The nanobody studied here covers a mostly helical patch on the Gene 5.5 protein of Enterobacteria phage T3. The helices present leucine, valine and alanine among polar and charged residues, and a connecting loop carries a pair of glutamates. All structures and binding effects described here are computed, and none has been measured.

Target sequence: MAITKKFKVSFDVTLKLDSETEELMREKILDLAHRAGAGEEITPMDRELLVQALTRGPDGAAAFAVRQGIRNAVKEMFEETSDKSLLKLSPATVREVF

Starting nanobody sequence: QWQLVESGGGLVQAGGSLRLSCTASGFDVGRYPFGWYRQTAGNEREWVAFILLGDTTLYADSVKGRFTISRDNAKNTVYLQMNSLKPEDTAVYYCAAIDPSPDSDSGKLEFYWGQGTPVTVSS

This is the structural model for those sequences.
């Protein structure tokens, strides 16, 4: 590697749950809680969503889903628009600001 | 060994109240999320309520406003106060301690269940 330069990109995202989206999240959490309690296997992503709901409440579950969605969207945009022979993207760091 | 013992179930008329207790031994109730589930014959267990670390509570829509989950760390006990009971609340009620540590092989949470306490709400 002859020359390496690193850049950091930051932007803020504000989550506002409307009542419809909040209800869909609650329904998903209820379904996961029901299936997990019945001994059914759930995907690792859905397991992490339920863990967030169990430890931080529905707001925590929503925040987790948004963080994962942002990570995926950034990865997909980078894969569609960049020359990967020249650029390497780290997984996005998404953290809640208080 | 971790054990949960439920009590307080029974027969009650619609509109009545019951308080279920779930007493833990072998671990502190304050260190884990807890849930109440219920099960009717031929159906899977249905989630009713959670109490989270930090004592935030969550409820299924069908019981919200009527049921209250709480914990008493000094008695090592989790409670479910059930008010305004309806015939559709008839079920066996189970307490669960939930360990959110991952199980890399199954993708499942670890649930530690009590034996269940039956509740019957008559018309």
């Amino acid at each position: 590697m002859a020359i390496t330069k690193k850049f950091k990109v930051s932007f803020d995202v504000t989550l506002k749950l409307d009542s419809e989206t909040e209800e869909l999240m609650r329904e998903k959490i209820l379904d996961l809680a029901h299936r997990a309690g019945a001994g059914e296997e759930i995907t690792p992503m859905d397991r992490e969503l339920l863990v967030q709901a169990l430890t931080r409440g529905p707001d925590g579950a929503a925040a987790f889903a948004v963080r994962q969605g942002i990570r995926n969207a950034v990865k997909e945009m980078f894969e569609e628009t960049s020359d990967k022979s020249l650029l390497k993207l780290s997984p996005a760091t998404v953290r809640e600001v208080f | 060994q971790w054990q949960l013992v439920e009590s307080g179930g029974g027969l009650v008329q619609a509109g009545g109240s019951l308080r279920l207790s779930c007493t833990a031994s072998g671990f502190d109730v304050g260190r884990y999320p807890f849930g109440w589930y219920r099960q009717t014959a031929g159906n899977e267990r249905e989630w009713v309520a959670f109490i989270l670390l930090g004592d935030t509570t969550l409820y299924a829509d069908s019981v919200k406003g009527r049921f209250t989950i709480s914990r008493d760390n000094a008695k090592n006990t989790v409670y479910l106060q059930m008010n305004s009971l309806k015939p559709e609340d008839t079920a066996v009620y189970y307490c669960a301690a939930i360990d959110p540590s991952p199980d890399s092989d199954s993708g499942k949470l670890e649930f530690y269940w009590g034996q269940g306490t039956p509740v019957t709400v008559s018309s």

Numbering runs sequentially along each chain and follows no antibody scheme. Each candidate makes edits to the parent, meaning the best binder so far, which at first is the starting nanobody.

## Candidate 1

What does p.Gly54Glu + p.Leu58Met + p.Lys108Arg do to the starting nanobody?

Prediction: Predicted binding is unchanged and poor. Neither the parent nor this candidate, edited in CDR2 and CDR3, can be placed reliably on the target, so contacts offer no explanation.

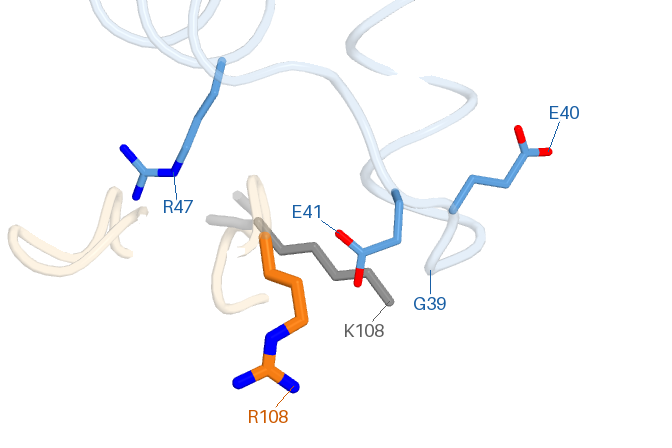
The p.Lys108Arg edit, with the old side chain in gray, the new one in orange, and target Gly39, Glu40, Glu41 and Arg47 in blue. Only one of the repeated predictions is pictured each time, with dashes for its possible hydrogen bonds; the discussion ignores those that don't recur across predictions.

## Candidate 2

How does the CDR3 combination p.Pro100Ile + p.Asp103Gly + p.Lys108Arg fare?

Prediction: Predicted binding stays just as poor. Replacing a proline and adding a glycine should loosen the loop, but no dependable binding arrangement emerges, and the parent stays.

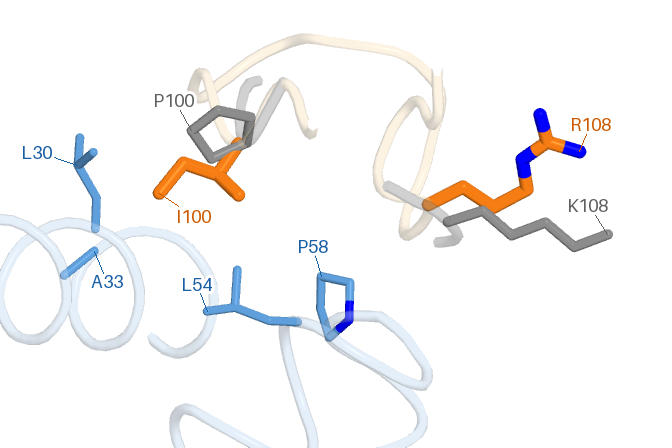
Edits p.Pro100Ile + p.Lys108Arg with target Leu30, Ala33, Leu54 and Pro58, the parent overlaid on the new pose.

## Candidate 3

What happens with only the CDR2 pair, p.Gly54Glu + p.Leu58Met?

Prediction: Again, predicted binding is unchanged. An added acid and a more flexible hydrophobic side chain leave the binder's position uncertain, and neither edit is kept.

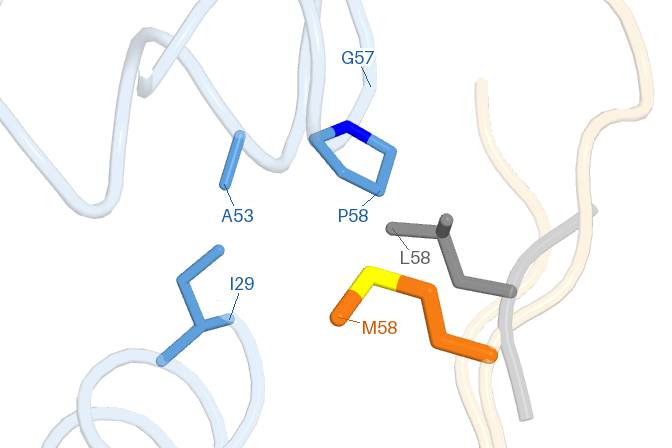
The p.Leu58Met edit with target Ile29, Ala53, Gly57 and Pro58.

## Candidate 4

What follows from p.Pro33Leu + p.Leu109Tyr + p.Phe111Ile?

Prediction: These edits leave predicted binding as poor as before. Reshaping nonpolar side chains in CDR1 and CDR3 yields no trustworthy interface, so the starting nanobody remains the parent.

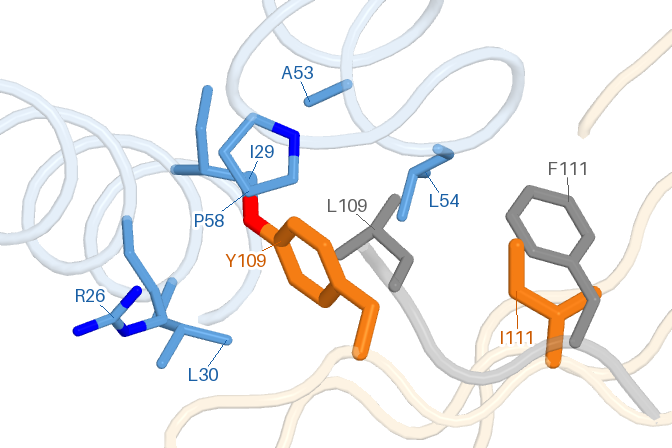
Edits p.Leu109Tyr + p.Phe111Ile with target Arg26, Ile29, Leu30 and Leu54, the parent overlaid on the new pose.

## Candidate 5

How does p.Thr56Val + p.Gly107Thr + p.Lys108Arg compare with the parent?

Prediction: Predicted binding is slightly improved. The binder now adopts a definable position, with CDR3 residues Thr107 and Arg108 grazing target Arg47, while Val56 in CDR2 finds no consistent partner. Such light contacts do little to explain the gain. All three edits carry forward into the new parent.

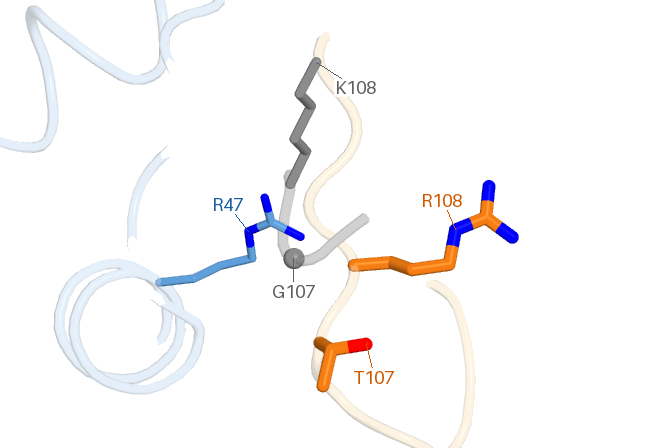
Edits p.Gly107Thr + p.Lys108Arg with target Arg47, the parent overlaid on the new pose.

## Candidate 6

What is the effect of p.Leu58Met + p.Asp105Gly?

Prediction: Predicted binding is reduced. In the parent, Leu58 brushes target Pro58 and binder Asp105 has no lasting contact, whereas the candidate cannot be placed reliably. Glycine may make CDR3 too mobile, but its effect is not isolated. Both edits are dropped.

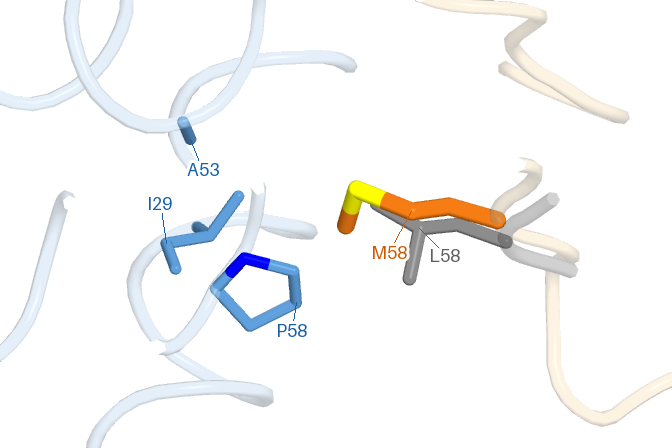
The p.Leu58Met edit with target Ile29, Ala53 and Pro58.

## Candidate 7

What does p.Leu52Ser + p.Leu58Met do in CDR2?

Prediction: Predicted binding is greatly improved, and this becomes the parent. Ser52 rests against target Leu54, as the leucine did, while Met58 turns a glancing contact with target Pro58 into packing against both Ala53 and Pro58. Binder Leu53 gains a main-chain hydrogen bond with the backbone of target Leu54 and lies against target Thr55, and binder Val56 meets target Gly57. Framework residues Glu44 and Trp47 leave target Ala38 and His34, respectively.

The smaller serine plausibly lets CDR2 come close enough to pair backbones, while flexible methionine adapts to the nonpolar surface. Met58 brought no gain in earlier combinations, which points to Ser52 or to the pair together.

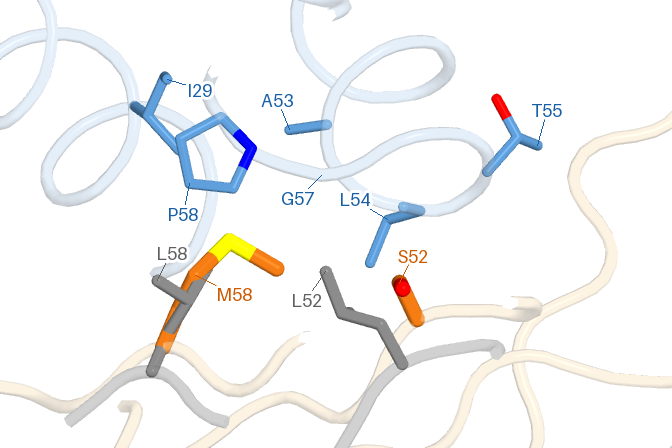
Edits p.Leu52Ser + p.Leu58Met with target Ala53, Leu54, Thr55, Gly57 and Pro58.

## Candidate 8

How does the parent respond to p.Pro100Val + p.Thr107Gly + p.Arg108Lys?

Prediction: Predicted binding is essentially unchanged, so the parent stays. Val100 keeps the contact with target Val51 and trades target Thr55 for Leu54. Gly107 loses the backbone pairing with target Ile42, and Lys108 lacks arginine's salt bridge to target Glu41 and hydrogen bond to target Gly39. Either these loop contacts contribute little, or new packing, including binder Leu109 against target Arg47, offsets their loss.

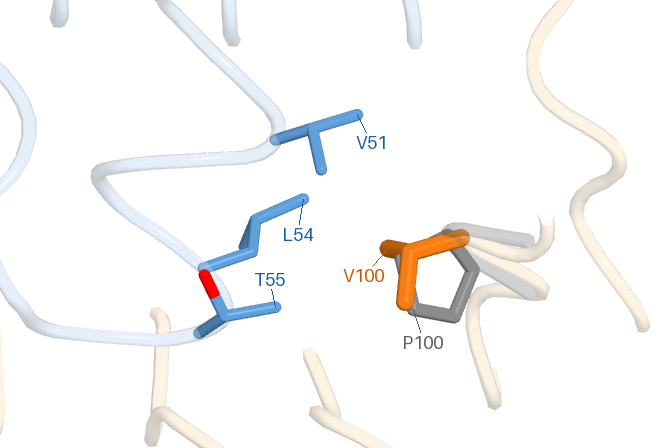
The p.Pro100Val edit with target Val51, Leu54 and Thr55.

## Candidate 9

What comes of p.Pro33Arg + p.Asp105Trp?

Prediction: The pair reduces predicted binding and is not kept. In CDR1, Arg33 retains proline's contact with target Leu54 and adds hydrogen bonds to that residue's backbone and to target Thr55. Trp105 loses aspartate's faint contact with target Arg47. Meanwhile, binder Leu53 and Ile98 stop packing against target Thr55 and Leu54, respectively. A long charged side chain may disturb this nonpolar region more than its hydrogen bonds repay, though the tryptophan could also contribute.

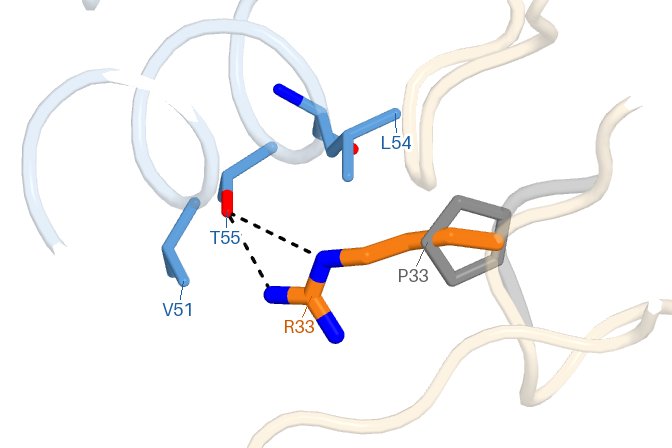
The p.Pro33Arg edit with target Val51, Leu54 and Thr55.

## Candidate 10

How does p.Leu53Tyr + p.Met58Ile + p.Leu109Trp fare?

Prediction: Predicted binding is sharply reduced, and the parent stands. Its Leu53 lies against target Thr55, its Met58 against target Ala53 and Pro58, and its Leu109 against target Leu50. The candidate has no credible placement. Bulkier or more branched side chains may not fit these sites, but no single edit can be blamed.

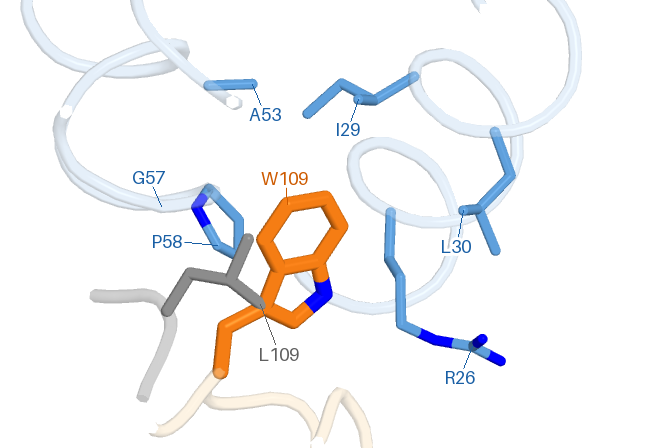
The p.Leu109Trp edit with target Arg26, Ile29, Leu30 and Pro58, the parent overlaid on the new pose.

## Candidate 11

What happens with p.Leu53Gln + p.Ser106Gln + p.Thr107Tyr?

Prediction: The result is reduced predicted binding, and the edits are dropped. In CDR3, Gln106 still meets target Pro44, and Tyr107 keeps threonine's contacts with target Glu41 and Ile42 while adding Pro44. In CDR2, Gln53 stays against target Thr55 but loses the backbone bond to target Leu54. Binder Phe50, Ser52 and Met58 also lose packing, suggesting that the cost lies in a loosened CDR2, which new framework contacts with target His34 do not offset.

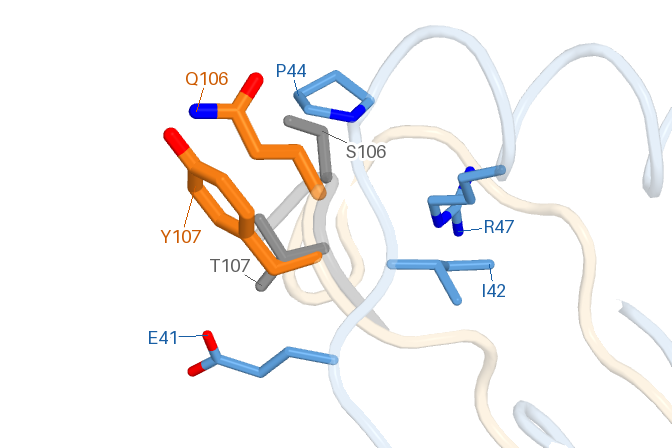
Edits p.Ser106Gln + p.Thr107Tyr with target Glu41, Ile42, Pro44 and Arg47.

## Candidate 12

What is the effect of p.Leu53Ile + p.Val56Leu + p.Arg108Asn?

Prediction: Predicted binding is greatly reduced, so the parent is retained. With the binder's position now uncertain, the former contacts with target Leu54, Thr55, Gly57 and Glu41 cannot be traced. Isoleucine branches next to the backbone and might hinder pairing at binder position 53. Asparagine also cannot form a salt bridge, although candidate 8 tolerates losing that bridge.

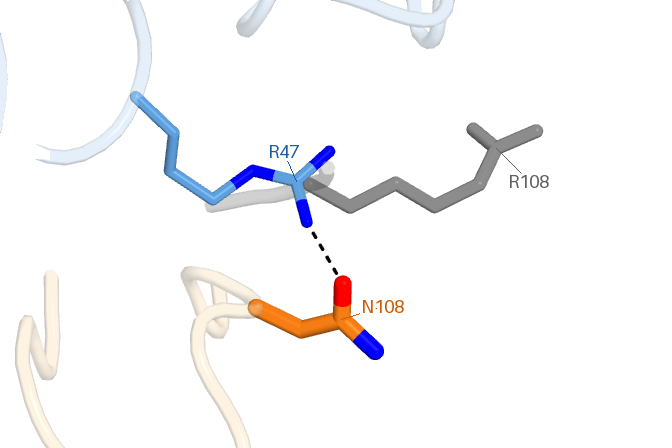
The p.Arg108Asn edit with target Arg47, the parent overlaid on the new pose.

## Candidate 13

What follows from p.Ser52Asp + p.Val56Thr + p.Pro100Thr?

Prediction: This more polar set reduces predicted binding and is discarded. Asp52 keeps the contact with target Leu54 and adds a hydrogen bond to the backbone of target Gly57. Thr56 only skims target Pro58, whereas valine sat against target Gly57. Thr100 adds target Leu54 to proline's partners, Val51 and Thr55. The cost of stripping water from polar groups may outweigh the added contacts.

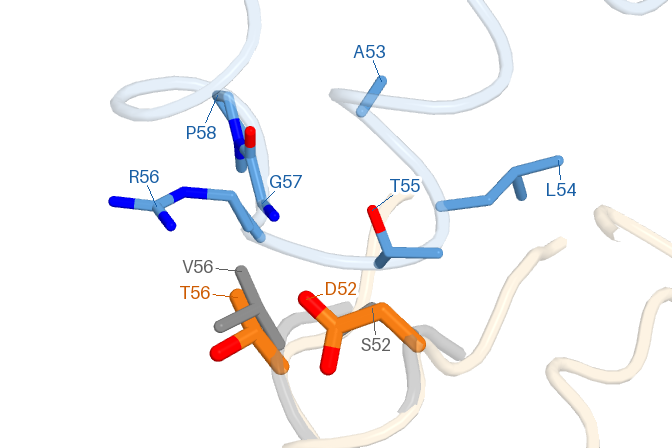
Edits p.Ser52Asp + p.Val56Thr with the target stretch from Ala53 to Pro58.

## Candidate 14

How does p.Gly54Thr + p.Ser106Tyr + p.Thr107Val compare with the parent?

Prediction: Predicted binding is about level, and the parent stays. Thr54 hydrogen-bonds to the backbone of target Thr55, which glycine scarcely reached. Tyr106 gives up target Pro44, while Val107 picks it up and preserves the backbone pairing with target Ile42. Binder Pro100 loses its packing against target Val51 and Thr55, so gains and losses may cancel.

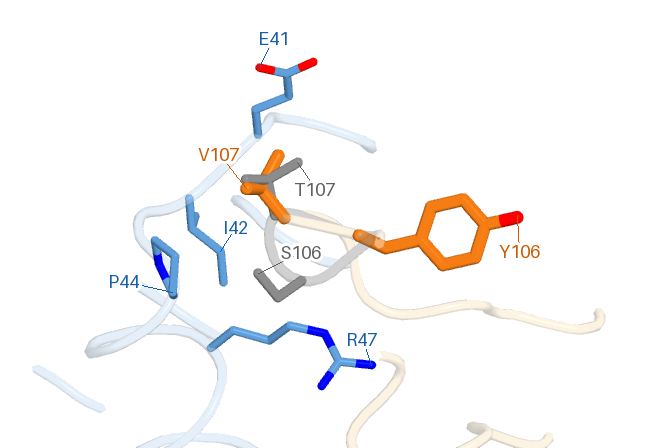
Edits p.Ser106Tyr + p.Thr107Val with target Glu41, Ile42, Pro44 and Arg47.

## Candidate 15

What comes of p.Leu53Val + p.Ser106Phe + p.Thr107Phe?

Prediction: Predicted binding is steeply reduced, and nothing carries forward. The parent's Leu53 and Thr107 pair backbones with target Leu54 and Ile42, and its Ser106 meets target Pro44, but the candidate has no dependable arrangement. Aromatic residues at binder positions 106 and 107 have separately allowed a defined interface, so suspicion falls on Val53, although adjacent phenylalanines could also crowd CDR3.

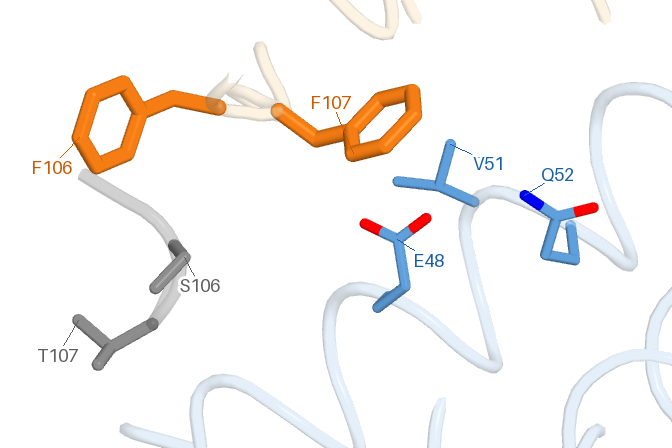
Edits p.Ser106Phe + p.Thr107Phe with target Glu48, Val51 and Gln52, the parent overlaid on the new pose.

## Candidate 16

What does p.Gly54Glu + p.Pro100Ile + p.Ser104Pro do?

Prediction: Predicted binding is improved, and all three edits are kept. Where glycine only grazed target Thr55, Glu54 pairs backbones with it and lies against target Thr55 and Arg56. Ile100 covers target Val51 and Leu54 instead of Val51 and Thr55. Pro104, unlike the serine it replaces, lightly touches target Pro44, which binder Ser106 releases. Binder Ser52 gains a hydrogen bond to the backbone of target Thr55, and binder Val56 reaches target Arg56.

Glutamate may suit the nearby arginine, isoleucine the nonpolar helix face, and proline may steady CDR3, but their shares are not separated. Glu54 and Ile100 brought no gain in combinations on the starting nanobody, so any benefit probably needs an established interface.

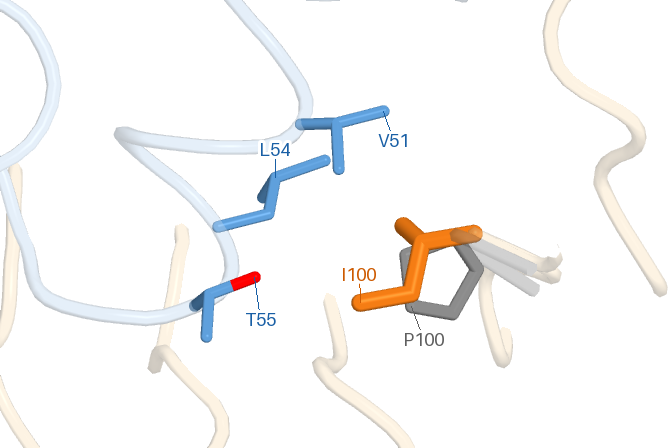
The p.Pro100Ile edit with target Val51, Leu54 and Thr55.

## What the target wants

Candidate 16 is the best design overall. Its predicted binding is greatly improved over the start, and its interface is modelled with moderate confidence.

Final sequence: QWQLVESGGGLVQAGGSLRLSCTASGFDVGRYPFGWYRQTAGNEREWVAFISLEDVTMYADSVKGRFTISRDNAKNTVYLQMNSLKPEDTAVYYCAAIDISPDPDSTRLEFYWGQGTPVTVSS

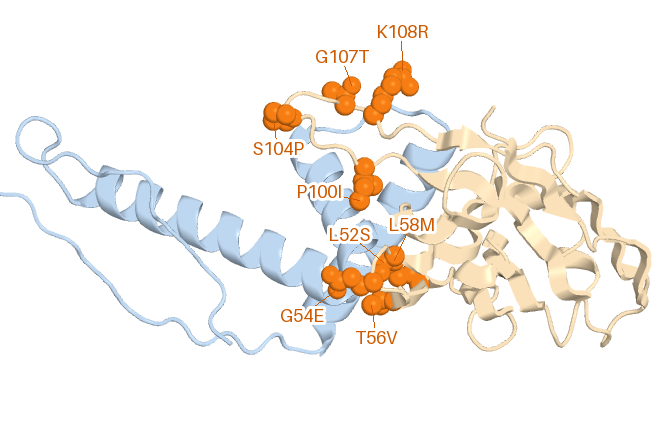
The whole final complex, with the target in pale blue, the binder in pale orange, and side chains that differ from the start as orange spheres.

The predictions favor a CDR2 that lies closely along target Ala53 to Pro58 and pairs with its backbone. On the binder, that means small, neutral Ser52, then Leu53, Glu54 beside target Arg56, nonpolar Val56 and flexible Met58. Binder Pro33, Phe50, Ile98 and Ile100 supply hydrophobic cover for target Leu54.

In CDR3, Thr107 and Arg108 engage the target loop from Gly39 to Ile42, though these positions appear more tolerant, and Leu109 rests against target Arg47 and Leu50. Binder Tyr37, Trp47, Phe111 and Trp113 line the target helix from Leu30 to Gly37, and binder Asp61 forms a salt bridge with target Arg26, but their individual value is untested.

The predictions argue against replacing binder Leu53, since every candidate that does so fares worse, although always alongside other edits. They also disfavor the combinations that put charge at binder positions 33 or 52, even when hydrogen bonds are gained. Overall, they favor close backbone pairing and fitted nonpolar packing around target Leu54 over added aromatic bulk.